# Reading a minibinder interface on L-dopachrome isomerase

A methionine at the very start of the target's chain lies in the binding site, offering both a greasy side chain and a polar backbone. The target is L-dopachrome isomerase from a Verrucomicrobiales bacterium, and the binder is a helical minibinder of 77 residues.

Target sequence: MPLLKIQVSEEVSSEKVEVLLERGTDLVVDLMGKPRGVVQVVVEPGMAMAFGGEAGNSALVELRSLGLPEDMARELSAGICGMLEGELGVPAERVFINFFDFPRPMWGWDGKTFG

Starting binder sequence: NRLVSEEERQAVLAELRRILAELEKYDSKEAKKLIVEASAAVDDLMRPVTRDQLREIREAKAAIEAGLAEVRRKASQ

Structure prediction before any mutation:
Amino acid sequence: MPLLKIQVSEEVSSEKVEVLLERGTDLVVDLMGKPRGVVQVVVEPGMAMAFGGEAGNSALVELRSLGLPEDMARELSAGICGMLEGELGVPAERVFINFFDFPRPMWGWDGKTFG
Amino acid sequence: NRLVSEEERQAVLAELRRILAELEKYDSKEAKKLIVEASAAVDDLMRPVTRDQLREIREAKAAIEAGLAEVRRKASQ
């Protein structure tokens, strides 16, 4: 059960947001081996953001998941940065990504938890 | 408690992924809930597991397989 949340500093057209939702879903499915039906992606453009004390094209990404090994996080970091650079021109060095590995009891769904 | 071999862990993981692929052929609410449960079992196997943990995962897998058989049966009616 992964949640990919993408915050970017620049405004993004609604058409490009849809592309990112789809590409972000594909990236998580392909790199994490998760079924599409359990993947959630959130895109938040136009965020007030500074990186290194400078405004400008940057991003903050959070990936929350049940079962997120460190080796997978490394591959996901490369894939996410490649996507954001290719779609939005965000330089990889202006992207922070946080990875969160959740235990079953801390992930809720359908009014329950997995634990 | 000892960790299960990488070979055995990967074998159970492959079985669960095959079950997920079968479940995805159905649109029923029951099939969708089984997909979530099977995905949670896959998530457990994303890291090394103990023999005891694998036993619990195999029990969950067996329950999911029973649910898949029921989904198939209802779909054929």
């Amino acid at each position: 059960m992964p949640l990919l949340k993408i915050q970017v500093s620049e405004e993004v057209s609604s058409e490009k947001v849809e592309v990112l939702l789809e590409r972000g879903t594909d990236l998580v499915v392909d790199l994490m081996g998760k079924p599409r039906g359990v993947v959630q992606v959130v895109v938040e453009p136009g965020m007030a953001m500074a990186f290194g004390g400078e405004a400008g094209n940057s991003a903050l990404v959070e990936l929350r998941s049940l079962g997120l090994p460190e080796d997978m996080a490394r591959e996901l970091s490369a894939g996410i940065c490649g996507m954001l650079e290719g779609e939005l021109g965000v330089p990889a060095e202006r992207v922070f990504i946080n990875f969160f590995d959740f235990p079953r009891p801390m992930w809720g769904w359908d009014g329950k938890t997995f634990g | 408690n000892r960790l299960v071999s990488e070979e055995e862990r990967q074998a159970v993981l492959a079985e669960l992924r095959r079950i997920l692929a079968e479940l995805e052929k159905y649109d029923s609410k029951e099939a969708k809930k089984l997909i979530v449960e099977a995905s949670a079992a896959v998530d457990d196997l994303m890291r090394p597991v103990t023999r005891d943990q694998l036993r619990e995962i195999r029990e969950a897998k067996a329950a999911i397989e029973a649910g898949l058989a029921e989904v198939r049966r209802k779909a054929s009616q």

Every structure and binding outcome here is predicted by computation, and none is measured. Each step edits the working design, meaning the best one so far, and only improvements are carried forward.

## The binder's three helices

Binder Glu24, on helix 1, only grazes target Pro35 and Arg36, while binder Ser39, on helix 2, rests against target Met1, Pro35 and Val38. Do E24Q and S39A together make the association less stable?

No, predicted stability is about the same, so neither is kept. Gln24 leans on Pro35, and Ala39 has the same neighbours as the serine, which suggests that the hydroxyl adds little.

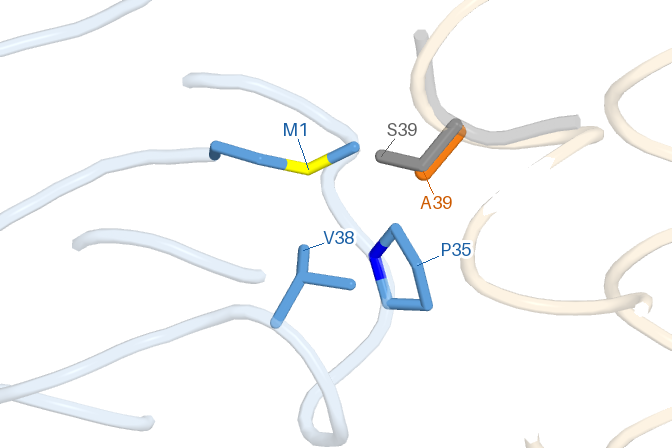
S39A beside target Met1, Pro35 and Val38, with the old side chain gray, the new one orange and target residues blue. The close-ups each come from a single predicted structure, whose polar contacts are dashed; the text goes by what most predictions agree on, which may be fewer bonds.

Binder Arg72, on helix 3, has no lasting contact with the target. Might R72E make this a weaker binder?

Not weaker, just equivalent in the prediction, and the working design stays. Glu72 has no lasting contact either, so the reversed charge probably lies too far away to matter.

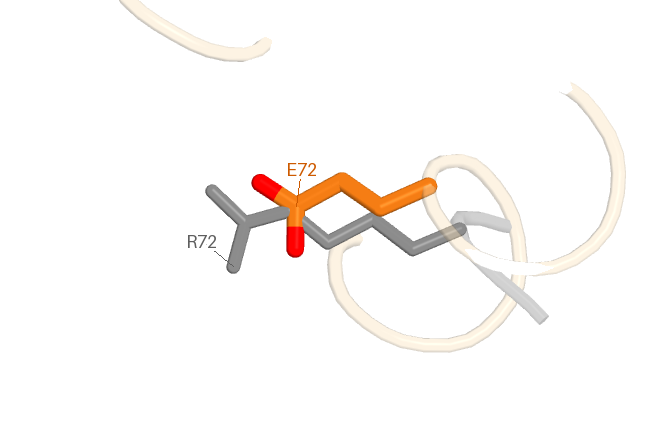
R72E, with no target residue near enough to draw.

## Helix 2 against target Met1, Arg104 and Phe114

Binder Val36 nestles against target Met1, Trp109 and Phe114. Does V36N favour binding or disfavour it?

The prediction disfavours it, and the edit is dropped. The variant cannot be placed reliably on the target, so its contacts are unknown. A polar amide is probably a poor match for this greasy, aromatic patch, where it would shed water with little in return.

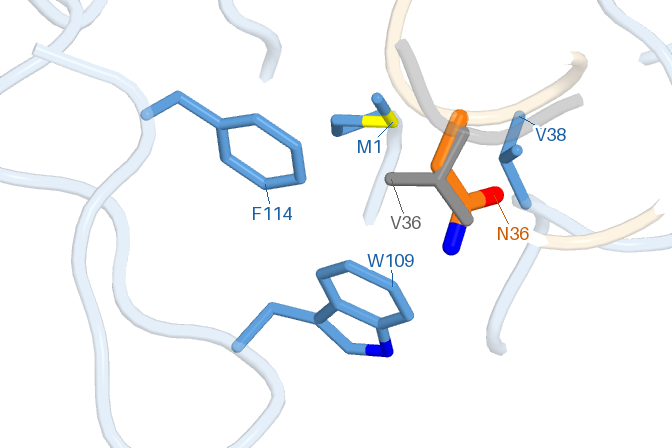
V36N among target Met1, Val38, Trp109 and Phe114.

Consider D44Q, which replaces a binder aspartate that forms a salt bridge with target Arg104. Does it raise, lower or preserve binding?

It lowers predicted binding, so Asp44 stays. No dependable arrangement of the complex emerges. Glutamine is both neutral and longer, and either difference could spoil the pairing with arginine.

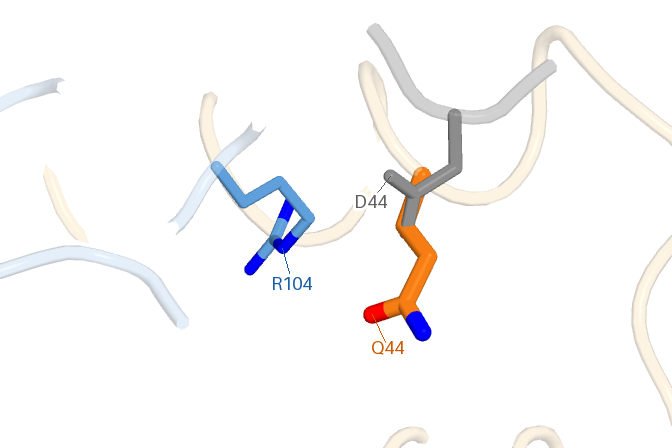
D44Q beside target Arg104.

Binder Asp43 hydrogen-bonds to the backbone of target Met1, forms a salt bridge with Lys34 and touches Leu66. Would you expect D43Y to loosen the binder's hold?

Yes, the modelled hold loosens, and the edit is discarded. The binder's position becomes uncertain, but a bulky, neutral ring seems unlikely to reproduce the polar bonds of a small carboxylate.

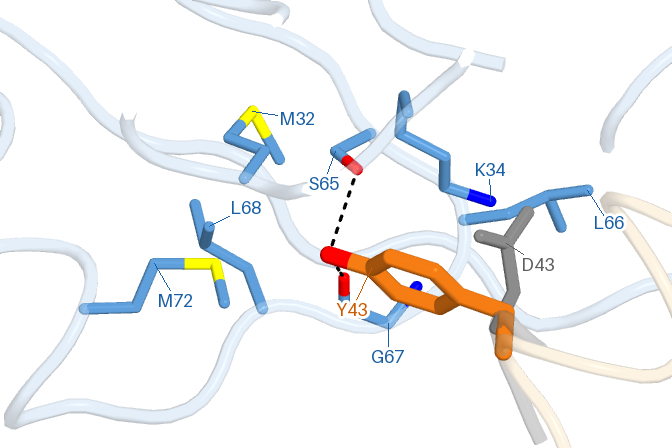
D43Y with nearby target residues, including Lys34, Leu66 and Met72.

Binder Ile35 lies against target Pro35, and binder Ala40 against target Phe114. Do I35R and A40Q together improve recognition of the target?

No, predicted recognition worsens greatly, and both are left behind. There is no trustworthy complex to inspect. Each edit puts a longer, polar side chain at a nonpolar contact, but their effects cannot be separated.

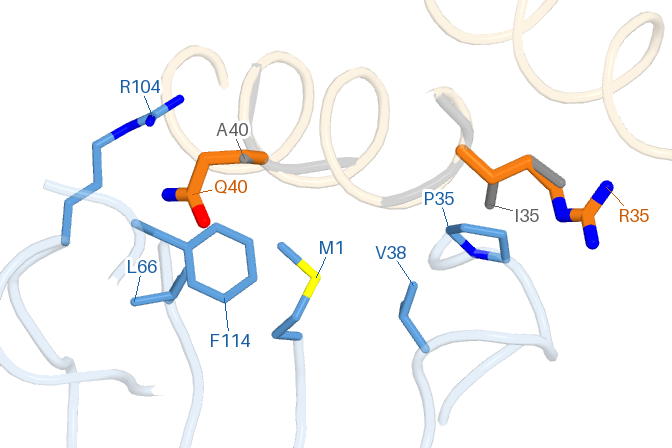
I35R and A40Q overlaid on the earlier design's pose, near target Met1, Pro35, Arg104 and Phe114.

Binder Ala40 therefore still meets target Phe114 with its small methyl group. Does A40E make the association less stable?

No, the predicted association becomes far more stable, and A40E joins the working design. Glu40 keeps the Phe114 contact, lies along target Arg104 and forms a salt bridge with it. Its carbon stem probably supplies packing while its tip supplies a matching charge. Helix 1 gains contacts too: binder Arg17 hydrogen-bonds to the backbone of target Met32 and touches Gly33, and binder Glu24 bonds to the backbone of target Arg36.

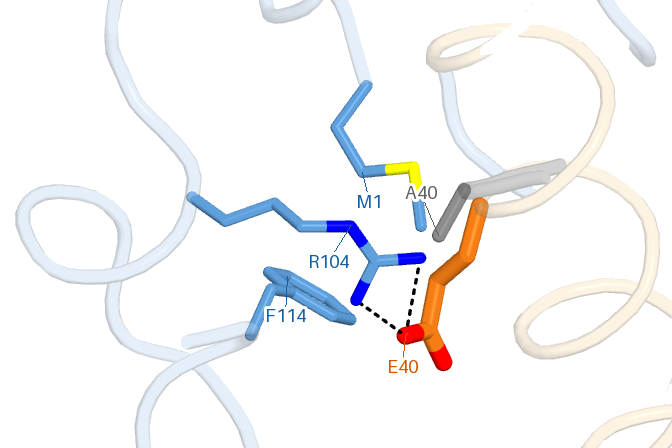
A40E with target Met1, Arg104 and Phe114.

## The target loops around Pro35 and Gly67

Binder Leu20, on helix 1, sits against target Pro35. Could L20F make this a weaker binder?

Not weaker; it is predicted to be stronger, in fact, and L20F is carried forward. Phe20 covers target Lys34 as well as Pro35. A broad, flat ring plausibly fits this stretch of loop better than a branched leucine does.

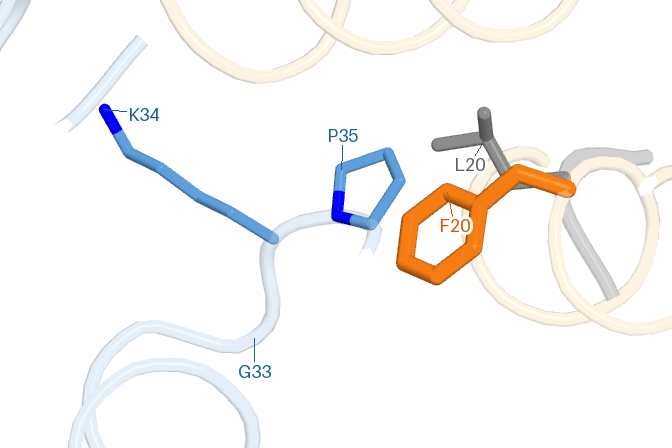
L20F beside target Gly33, Lys34 and Pro35.

In the working design, binder Val36 touches target Trp109 and Phe114, while binder Met46, at the end of helix 2, touches target Lys34, Gly67 and Met72. Does combining V36M with M46N favour binding or disfavour it?

It strongly disfavours predicted binding, and neither edit is kept. Met36 adds contacts with target Met1 and Val38. Asn46 bonds to the Gly67 backbone and touches Pro69, but leaves Lys34 and Met72. Elsewhere, binder Ser39 gains a hydrogen bond to target Lys34, and binder Asp43 loses its bond to Met1. Crowding at position 36 or lost nonpolar packing at 46 could outweigh the new contacts.

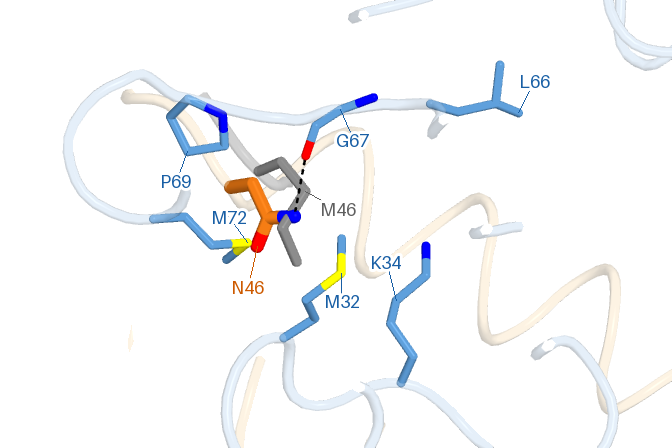
M46N amid target Met32, Lys34, Leu66, Gly67, Pro69 and Met72.

Consider D43I, at the binder aspartate that links target Met1, Lys34 and Leu66. Does it raise, lower or preserve binding?

It lowers computed binding sharply, so Asp43 remains. Ile43 touches Met1 and Leu66 but makes neither the hydrogen bond nor the salt bridge. Binder Arg47 also loses its bonds to target Leu68 and Asp101, although binder Glu40 and Met46 pick up contacts with target Arg104 and Pro69, respectively. Taken with D43Y, this suggests that packing cannot replace the aspartate's polar bonds.

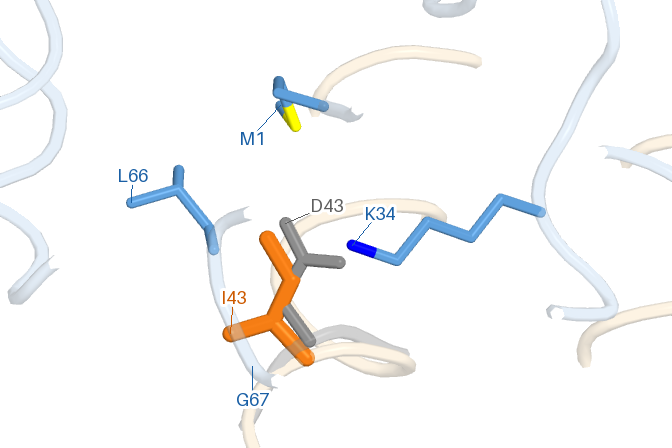
D43I with target Met1, Lys34, Leu66 and Gly67.

Binder Phe20 covers target Lys34 and Pro35. Binder Arg47, in the loop after helix 2, bonds to the backbone of target Leu68 and forms a salt bridge with Asp101. Would you expect F20Q with R47K to loosen the hold?

Yes, the predicted hold loosens greatly, and the pair is dropped. The modelling settles on no reliable placement. Glutamine lacks the ring's nonpolar face, and lysine keeps the charge but lacks arginine's forked hydrogen-bonding tip, so either edit might be responsible.

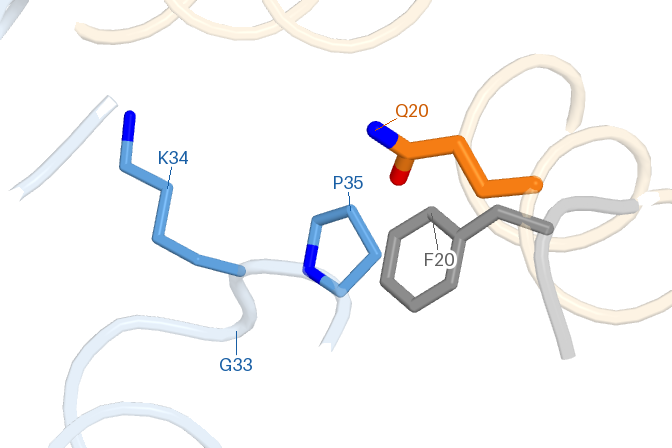
F20Q near target Gly33, Lys34 and Pro35.

A helical turn from Phe20 and its contacts with target Lys34 and Pro35, binder Glu24 touches target Pro35 and Arg36 and bonds to the backbone of Arg36 and Gly37. Do F20N and E24G confer improved recognition?

No, modelled recognition becomes much worse, and the working design is unchanged. Asn20 reaches only Pro35, and Gly24 makes no lasting contact. The smaller side chains cover less of the target, and glycine may also destabilise helix 1, though the step isolates neither edit.

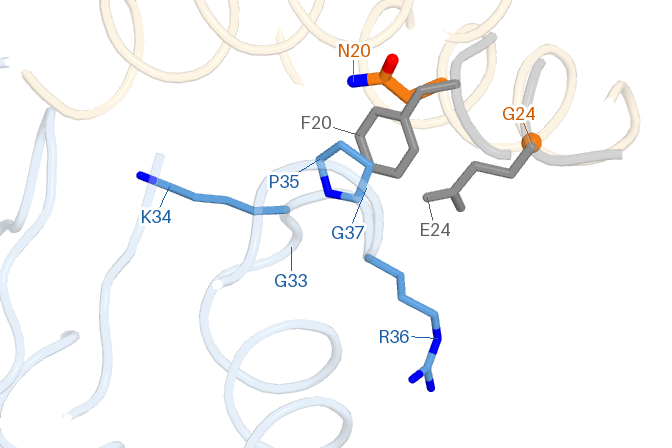
F20N and E24G along target Gly33, Lys34, Pro35, Arg36 and Gly37.

## Target Arg104, Asp101 and the exposed backbone

Binder Asp44 shares target Arg104 with binder Glu40, each forming a salt bridge. Does D44E make the association less stable?

Yes, the computed association becomes less stable, and the edit is set aside. Glu44 retains the salt bridge, but Glu40 no longer lies snugly along Arg104, and binder Arg47 loses its bond to the backbone of target Leu68. The extra length may shift the binder slightly, which would also fit the result for D44Q.

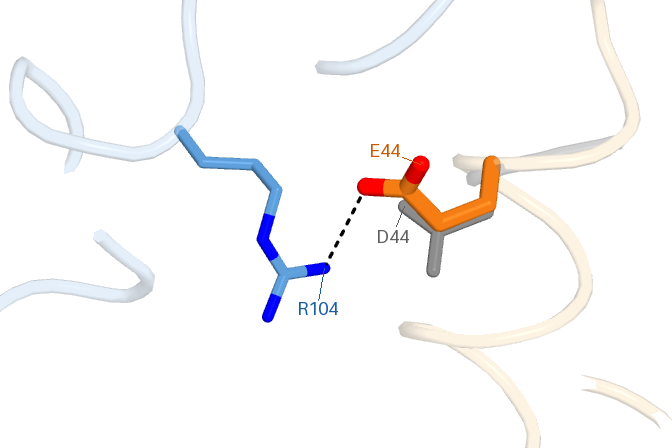
D44E next to target Arg104.

Binder Arg17 hydrogen-bonds to the backbone of target Met32 and Gly33, while binder Asp44 pairs with target Arg104. Might R17Y with D44Y make this a weaker binder?

Yes, a far weaker one by prediction, so neither is adopted. The complex is too uncertain to show new contacts. Tyrosine cannot supply the salt bridge at position 44, which is already sensitive to change, so the cost of R17Y itself remains unknown.

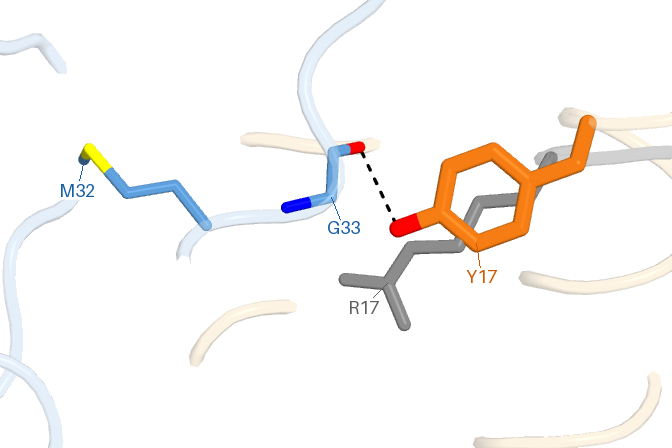
R17Y beside target Met32 and Gly33.

Binder Ser39 sits among target Met1, Pro35 and Val38, and binder Arg47 holds the target's Leu68 backbone and Asp101. Does S39A with R47H favour binding or disfavour it?

The prediction favours it, and both edits enter the working design. Ala39 keeps the serine's contacts. His47 preserves the Leu68 bond, trades the Asp101 salt bridge for a hydrogen bond and rests against target Pro69. Binder Glu24 meanwhile lets go of target Pro35 and Gly37. A compact ring that both packs and hydrogen-bonds may explain the gain, but neither edit is tested alone.

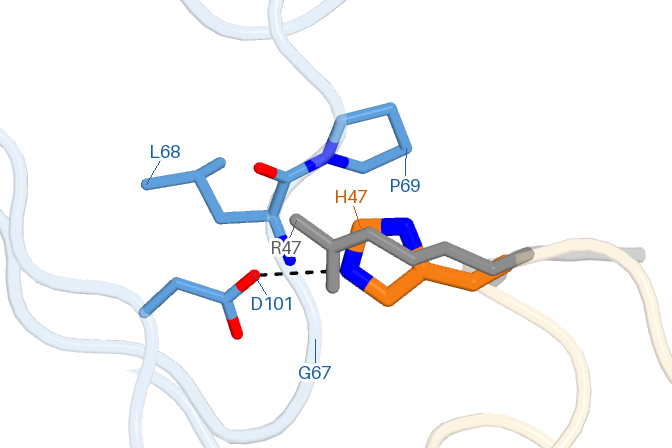
R47H with target Gly67, Leu68, Pro69 and Asp101.

Consider F20Y with E24Q, where binder Phe20 rests on target Lys34 and Pro35 and binder Glu24 bonds to the backbone of target Arg36. Does the pair raise, lower or preserve binding?

It lowers predicted binding and is not kept. Tyr20 retains the packing and adds hydrogen bonds to the backbone of target Gly33 and Lys34, while Gln24 retains the Arg36 bond. These contacts do not explain the decline.

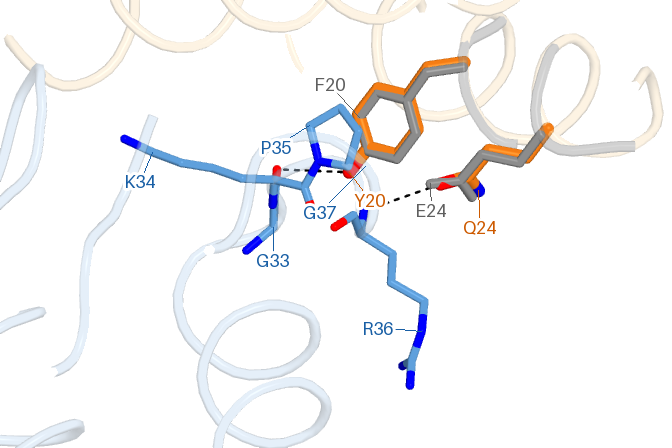
F20Y and E24Q beside target Gly33, Lys34, Pro35, Arg36 and Gly37.

## The whole interface

The best design carries L20F, S39A, A40E and R47H. It is predicted to bind far better than the starting design, and its interface is modelled with confidence.

Final binder sequence: NRLVSEEERQAVLAELRRIFAELEKYDSKEAKKLIVEAAEAVDDLMHPVTRDQLREIREAKAAIEAGLAEVRRKASQ

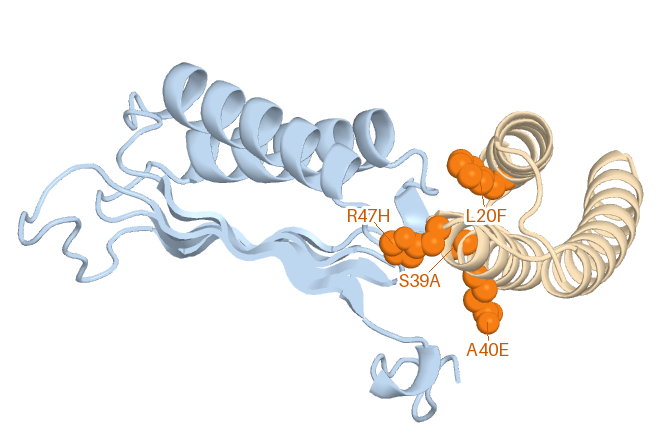
The final complex, with the target pale blue, the binder pale orange and side chains that differ from the start as orange spheres.

The predictions favour an acidic face on binder helix 2: Glu40 and the short Asp44 for target Arg104, and Asp43 for target Lys34 and the Met1 backbone. Beside it, the best design has nonpolar side chains, with Val36 against target Trp109 and Phe114, Ile35 and a small residue at 39 against target Pro35, and Met46 reaching target Met72.

On helix 1, they favour phenylalanine at position 20 over target Lys34 and Pro35, flanked by Arg17 and Glu24, which bond to the target's backbone. In the binder's loop, histidine at 47, tested alongside Ala39, appears to suit target Leu68, Pro69 and Asp101.

They argue against asparagine at binder position 36, a hydrophobic or aromatic replacement at 43, and a longer side chain at 44, even an acidic one. More polar residues at 20 also fare poorly, although only in paired edits. At this site, an added hydrogen bond does not by itself mean better predicted binding.